The target was a UPF0149 family protein from Pseudoalteromonas xiamenensis.

Target sequence: MYTFTYSDVEQQLIVQALDAIHSPYTIDFVEGYLFADVCGPEGQEPEQWLARFGFSAGQLDEQSVFAFMALHHHVSETVYSEQGYAPFTLSAFDLKKIHQWSLGFLDGVGVYADVLSNATGQAQEMLEALQVSIEQLGFFALPQSQIEQFCLAHDLEFNSFVIEQFALLQEFSREFANLIEAAAQILFDD

Starting nanobody, numbered sequentially along the chain: EVQLQESGGGLVQAGGSLRLSCAASGSDFSSSLLGWYRQAPGKQREVVAVITSRGEPFYVDSVKGRFTISRDNAKNTVYLQMNSLKPEDTAVYYCNVRPLSRPYEGEWGKGTLVTVSS

Folding the sequences together gives this model.
């Protein structure tokens, strides 16, 4: 049985690998993408998501590949734990980090979102649940300036709105794997 | 449709405590995000605290350590325990219920006035 350790060392290796290629993607983007992959009906091979992050075959040394795989394993353990997955605590909340996380999530869910939506198209409640969940988890992909414009246009206090949206993201991230499993069963039971 | 009624407001001296309650009727309270908000004269309504369906609380910095949000799903009630009150806490306090099936469509209470005198 192969085991992975995910610690500050692995985090630094991932950051260094992304920096070495001047990636527009941060470790938070990577985590959001891998969350979508873990929850998805069919997981990708490591070569597939590493290529998405900008790495060619053989480009990363073995230690760096294992660091990315350790993050994937850590996300998987957290998603299927009793507590479920939530990407941040409120005390560690950072709009730049959650923005990157939501961008990664939307990119990863895009691999399978259309297939599931088409398969559940006549199961209206499931289709609505998928749409709401993806909207809530992807909310922070909006640039901060667009969130500010929305708040101004609707007479909303910015910090209050952001706290509400972050709390909703926590709610939806903990249940996303269960929702995708239910939607996938509709696809395979036909 | 959820109907909300706040109670527990009043006049209190600085350093004092109050406990607000908000009773909800006829909804899926247990599967909702709950919150307390406040509005001082001439200001926008602002969040004070929210609590998730799993009971995880979030607070704005100005009330951390002084206020505690809690929920009792059996009684369809959300609470705000307010300790070490300051004159700056003077406001009308509102509760809010956001069903997770329709998170953009929250329901608001009528509000309860809290006045903190120096």
């Amino acid at each position: 049985m192969y085991t992975f350790t995910y610690s500050d060392v692995e985090q630094q290796l991932i950051v260094q690998a992304l920096d070495a290629i001047h990636s527009p993607y941060t470790i938070d983007f990577v985590e959001g993408y891998l969350f979508a992959d873990v929850c998805g009906p069919e997981g990708q091979e490591p070569e597939q998501w590493l290529a998405r992050f900008g790495f060619s075959a053989g480009q990363l040394d073995e230690q760096s590949v294992f660091a990315f795989m350790a993050l994937h394993h850590h996300v998987s353990e957290t998603v299927y734990s009793e507590q479920g997955y939530a990407p941040f605590t409120l005390s560690a909340f950072d709009l730049k980090k959650i923005h990157q996380w939501s961008l990664g999530f939307l990119d990863g869910v895009g691999v399978y979102a259309d297939v599931l939506s088409n398969a559940t198209g006549q199961a209206q409640e499931m289709l609505e649940a998928l749409q709401v969940s993806i909207e809530q988890l992807g909310f922070f992909a909006l640039p901060q300036s667009q969130i500010e414009q929305f708040c101004l246009a609707h007479d909303l206090e910015f910090n209050s709105f952001v706290i509400e949206q972050f709390a909703l993201l926590q709610e939806f991230s903990r249940e996303f794997a269960n929702l995708i499993e239910a939607a996938a069963q509709i696809l395979f039971d036909d | 449709e959820v109907q909300l009624q706040e109670s527990g407001g009043g006049l209190v001296q600085a350093g004092g405590s109050l406990r607000l309650s908000c009773a909800a009727s006829g909804s899926d309270f247990s599967s909702s995000l709950l919150g307390w908000y406040r509005q001082a004269p001439g200001k926008q309504r602002e969040v004070v605290a929210v609590i998730t369906s799993r009971g995880e609380p979030f607070y704005v910095d100005s009330v951390k350590g002084r206020f505690t949000i809690s929920r009792d799903n059996a009684k369809n009630t959300v609470y705000l325990q307010m300790n070490s009150l300051k004159p700056e806490d003077t406001a009308v306090y509102y509760c809010n219920v956001r069903p997770l099936s329709r998170p953009y469509e929250g329901e608001w209470g009528k509000g309860t006035l809290v006045t903190v005198s120096s």

All structures and binding effects described here were computed, not measured.

## Step 1: Position 98

Changing the binder's arginine 98 to aspartate left the starting design as by far the better predicted binder. Arg98, in CDR3, had formed a salt bridge with the target's Glu164. The variant could not be placed reliably on the target, plausibly because aspartate replaced that attraction with repulsion.

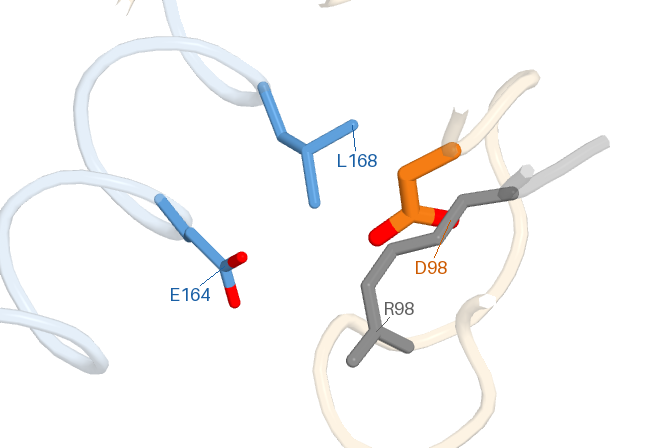
Arginine 98 to aspartate near the target's Glu164 and Leu168, with the old side chain gray, the new one orange and target residues blue. Here and below, any dashes link polar atoms that lie close in one sampled model; some don't hold up in repeat predictions, and the text doesn't count them.

## Step 2: Position 58

Substituting phenylalanine 58 to tyrosine in CDR2 improved predicted binding, and the variant became the current lead. Phenylalanine had rested against the target's Leu90, Phe166 and Ala167, while tyrosine lay against Leu90 and Ile163. The ring may have fitted this hydrophobic patch better, but the contacts did not clearly explain the gain. The binder's Tyr104 also lost its hydrogen bond to the target's Gln136.

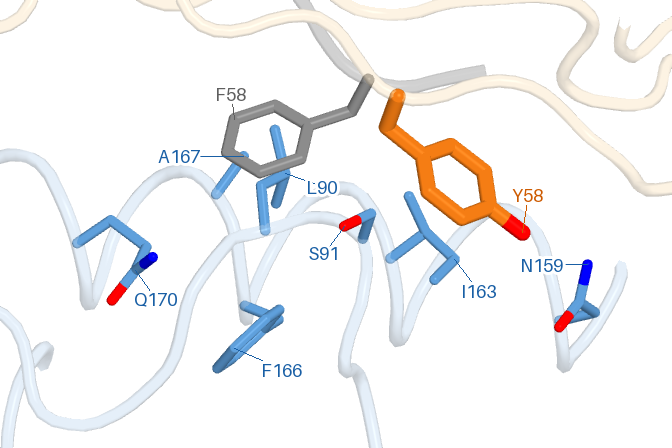
Phenylalanine 58 to tyrosine, with target residues including Leu90, Ile163, Phe166 and Ala167.

## Step 3: Position 100

With leucine 100 changed to histidine, the modelled interaction lost strength against the current lead. In CDR3, leucine had touched the target's Glu171, and histidine reached both Glu171 and Phe172. The added contact did not account for the loss, though burying a more polar side chain may have carried a cost.

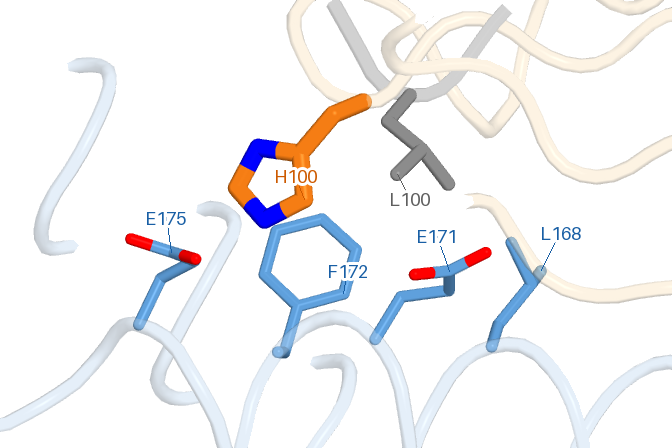
Leucine 100 to histidine, with target residues including Glu171 and Phe172.

## Step 4: Positions 33 and 98

Between the current lead and a variant combining leucine 33 to phenylalanine with arginine 98 to glutamine, predictions strongly favored the lead. Leu33, in CDR1, had nestled against the target's Ala167 and Leu168, while Arg98 had touched Leu168 and paired with Glu164. No dependable binding arrangement emerged. Crowding by the ring, loss of the positive charge, or both could have been responsible.

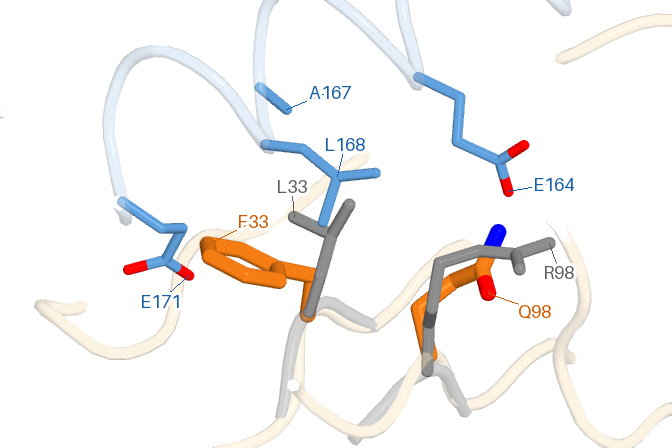
Leucine 33 to phenylalanine and arginine 98 to glutamine, overlaid on the earlier pose near the target's Glu164, Ala167 and Leu168.

## Step 5: Positions 33 and 100

Together, leucine 33 to arginine and leucine 100 to tyrosine were a major setback for predicted binding. The leucines had covered the target's Ala167, Leu168 and Glu171, and the variant's position on the target was uncertain. Arginine would have brought charge to a nonpolar spot and tyrosine added bulk, but their effects could not be separated.

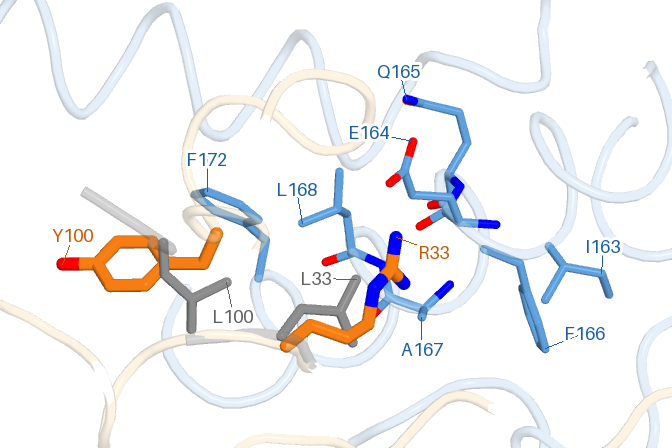
Leucine 33 to arginine and leucine 100 to tyrosine, overlaid on the earlier pose near target residues including Ala167, Leu168 and Phe172.

## Step 6: Position 53

Changing serine 53 to threonine kept the predicted strength about level, and the current lead stayed. This CDR2 serine had hydrogen-bonded to the target's Glu171 through its backbone and side chain. Threonine, which also carries a hydroxyl, preserved that bonding and added some packing against Glu171, with no evident benefit.

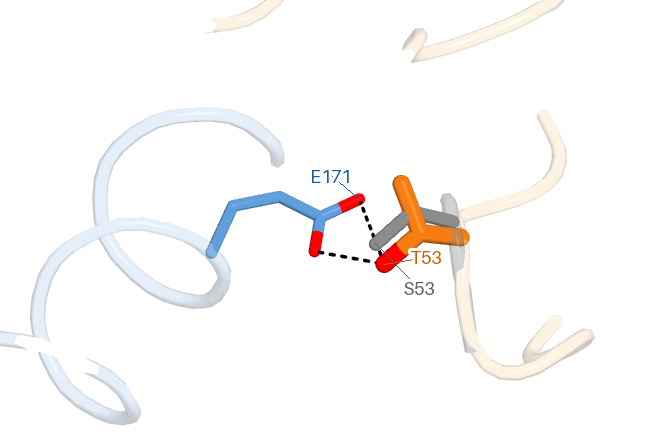
Serine 53 to threonine beside the target's Glu171.

## Step 7: Positions 53 and 58

A variant pairing serine 53 to threonine with tyrosine 58 to asparagine was a far poorer predicted binder than the current lead. It found no convincing placement. Since Thr53 alone had been tolerated, Asn58 was the likelier cause: a small polar amide could hardly cover the target's Leu90 and Ile163 as the ring had.

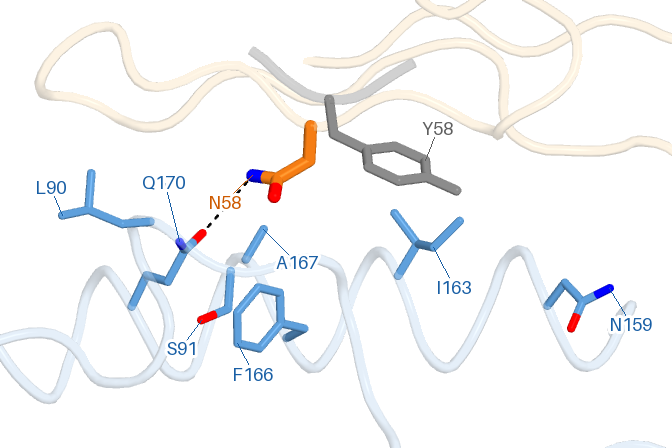
Tyrosine 58 to asparagine, with target residues including Leu90 and Ile163.

## Step 8: Position 33

Introduced alone, leucine 33 to tyrosine sharply reduced predicted binding. Leucine had fitted against the target's Ala167 and Leu168, whereas the variant yielded no trustworthy complex. Alanine's tiny side chain lets a partner sit close to the helix, so the space may have been too tight for tyrosine, as perhaps for phenylalanine and arginine earlier.

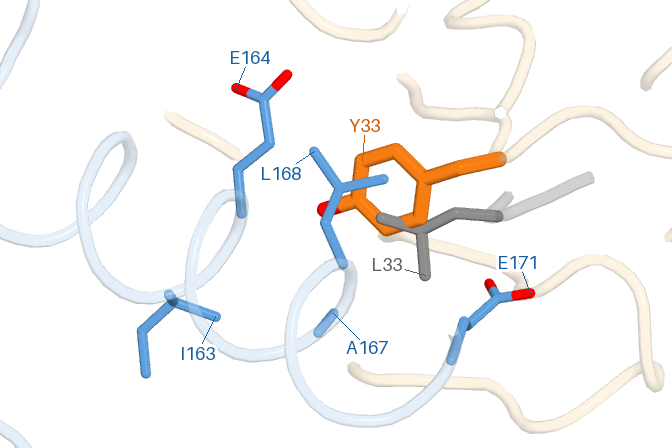
Leucine 33 to tyrosine, with target residues including Ala167 and Leu168.

## Step 9: Positions 54 and 104

With arginine 54 to tyrosine and tyrosine 104 to histidine, the predicted interaction gained strength, and this variant became the current lead. Arg54, in CDR2, had made a salt bridge with the target's Glu175 and a hydrogen bond to the backbone of Gln83, but had also pressed against the like-charged Arg174. Tyr54 gave up those bonds, lay against Glu171 and Arg174, and hydrogen-bonded to Arg174.

In CDR3, Tyr104 had by then been hydrogen-bonded to the target's Glu135, and histidine kept that link. Relief of charge repulsion at position 54 was a plausible explanation, although neither substitution was tested alone.

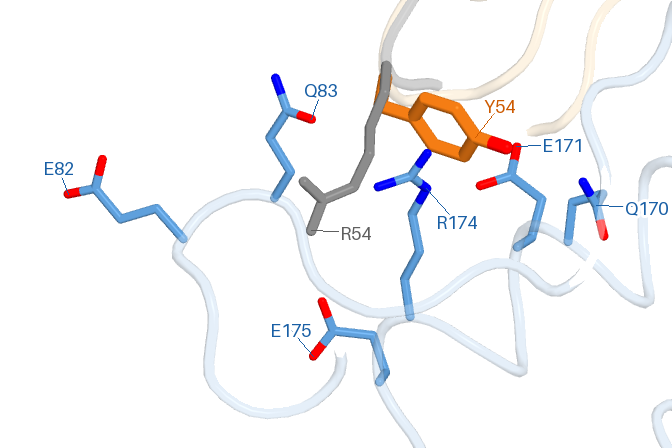
Arginine 54 to tyrosine, with target residues including Gln83, Glu171, Arg174 and Glu175.

## Step 10: Positions 53 and 100

Against a variant carrying serine 53 to phenylalanine and leucine 100 to phenylalanine, the current lead was much the better predicted binder. Ser53 had hydrogen-bonded to the target's Glu171, and Leu100 had leaned on Glu171 and Phe172. The variant could not be positioned with confidence. Either the missing hydroxyl or the extra bulk around Glu171 might have been responsible.

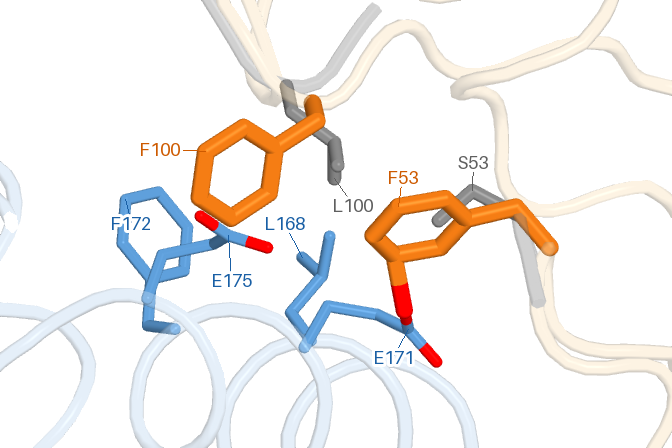
Serine 53 to phenylalanine and leucine 100 to phenylalanine, with target residues including Glu171 and Phe172.

## Step 11: Position 52

Trimming threonine 52 to serine in CDR2 was a setback for predicted binding. Threonine had sat against the target's Glu171, but serine only grazed it, and the binder's Tyr54 lost its packing there too. Threonine's methyl group seemed to fill useful space and may have helped hold the loop in place.

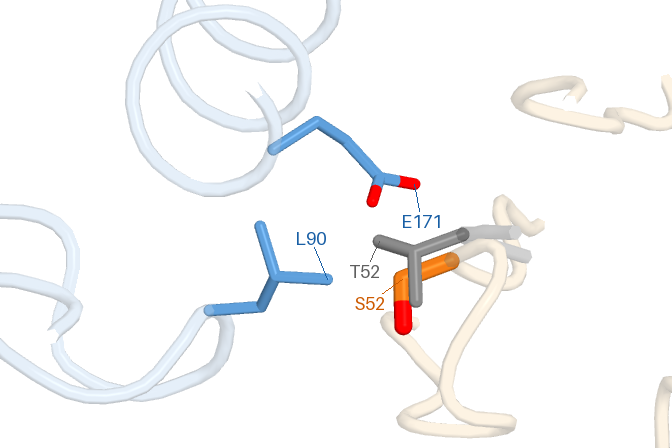
Threonine 52 to serine near the target's Leu90 and Glu171.

## Step 12: Position 58

After tyrosine 58 was changed to lysine, the computed interaction was weaker than the current lead's. Lysine left the target's Leu90 and Ile163 for Phe166 and Ala167, adding a hydrogen bond to Gln170. The binder's Glu56 also lost its packing against Leu90 and its hydrogen bond to that residue's backbone. The new polar contact apparently did not repay the loss around Leu90, which both aromatic residues had covered.

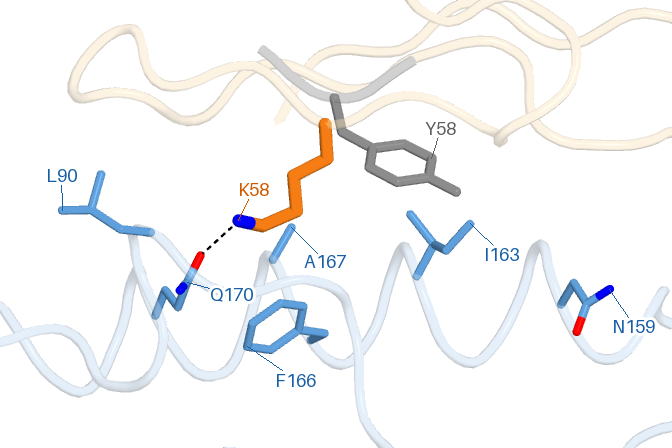
Tyrosine 58 to lysine, with target residues including Leu90, Ile163, Phe166, Ala167 and Gln170.

## Step 13: Positions 57 and 104

Predictions barely distinguished the current lead from a variant with proline 57 to threonine and histidine 104 to tryptophan, so the lead stayed. In CDR2, proline had brushed the target's Leu90, and threonine brushed Leu90 and Ser91. Tryptophan lost histidine's hydrogen bond to Glu135 and made no lasting contact, while the binder's Glu56 picked up the target's Thr89. The Glu135 bond therefore looked dispensable, unless the other changes compensated.

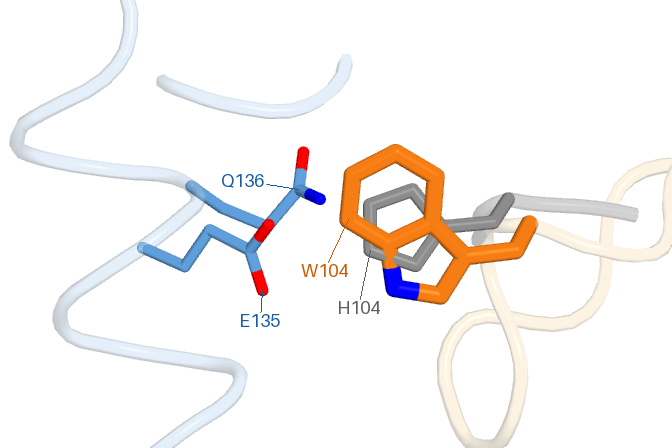
Histidine 104 to tryptophan near the target's Glu135 and Gln136.

## Step 14: Positions 54 and 103

Combining tyrosine 54 to leucine with proline 103 to leucine was a severe setback for predicted binding. Leu54 touched the target's Gln83 and Arg174, but lost the Glu171 contact and could not hydrogen-bond to Arg174. Pro103, in CDR3, had fitted among the target's Val132, Gln136, Leu168 and Phe172, of which leucine retained only Val132.

The binder's Thr52 also lost Glu171 and His104 lost Glu135, though Glu56 gained Thr89. Removing the rigid proline may have reshaped CDR3, but either substitution could have driven the decline.

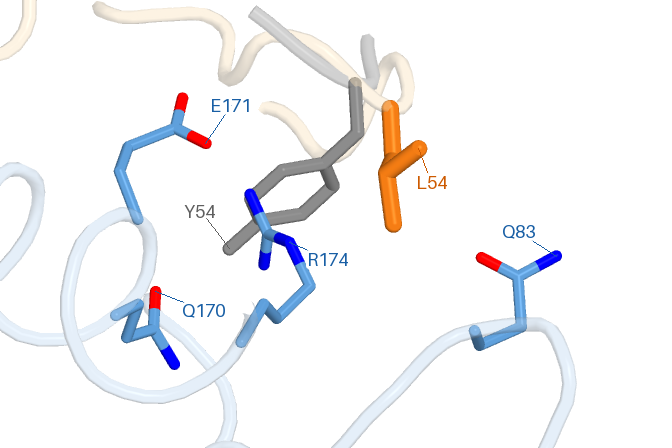
Tyrosine 54 to leucine, with the target's Gln83, Gln170, Glu171 and Arg174.

## Step 15: Position 57

Changing proline 57 to glutamate left the predicted strength essentially unchanged, and the substitution was not kept. Both residues only skimmed the target's Leu90, suggesting that this position lay too far out for its chemistry to matter much.

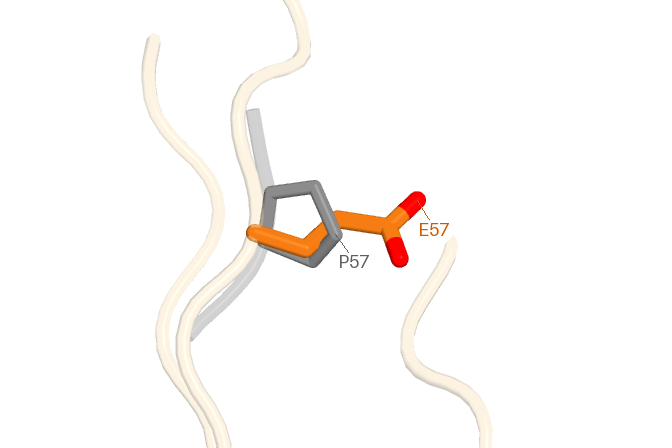
Proline 57 to glutamate, with no target residue near enough to be drawn.

## What the predictions favored

The best design came from step 9 and carried phenylalanine 58 to tyrosine, arginine 54 to tyrosine and tyrosine 104 to histidine. Its interface was modelled with confidence, and its predicted binding was far better than the starting nanobody's.

Final sequence: EVQLQESGGGLVQAGGSLRLSCAASGSDFSSSLLGWYRQAPGKQREVVAVITSYGEPYYVDSVKGRFTISRDNAKNTVYLQMNSLKPEDTAVYYCNVRPLSRPHEGEWGKGTLVTVSS

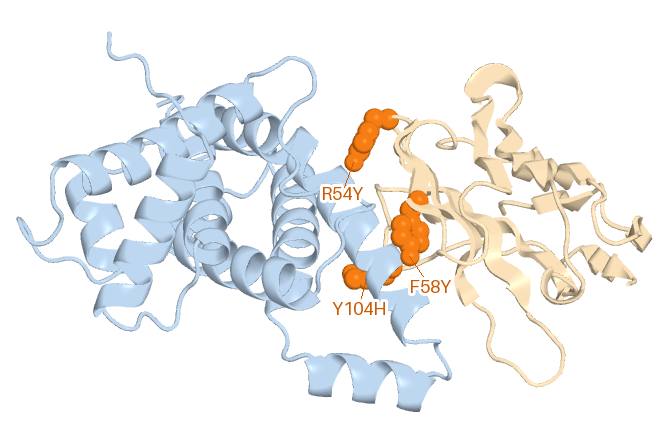
The final complex, with the target pale blue, the binder pale orange and side chains that differ from the start as orange spheres.

The interface centered on the target helix running from Asn159 to Arg174. Along it, predictions favored a positive charge at binder position 98 facing Glu164, and leucines at 33 against Ala167 and Leu168 and at 100 against Glu171 and Phe172. Around Glu171, they favored threonine at 52 and a small hydroxyl side chain at 53. Position 58 did best with tyrosine over the target's Leu90 and Ile163.

With less certainty, since they changed only in paired substitutions, the binder's Tyr54 suited the target's Arg174, and Pro103 suited the patch around Val132 and Phe172. The framework residues Tyr37, Gln44 and Val47 hydrogen-bonded to the target's Glu164, Asp155 and Ser160, respectively, but were never varied. Positions 57 and 104 appeared tolerant.

The predictions argued against a negative charge at binder position 98, larger side chains at 33, histidine at 100, trimming 52 to serine, and giving up the aromatic ring at 58.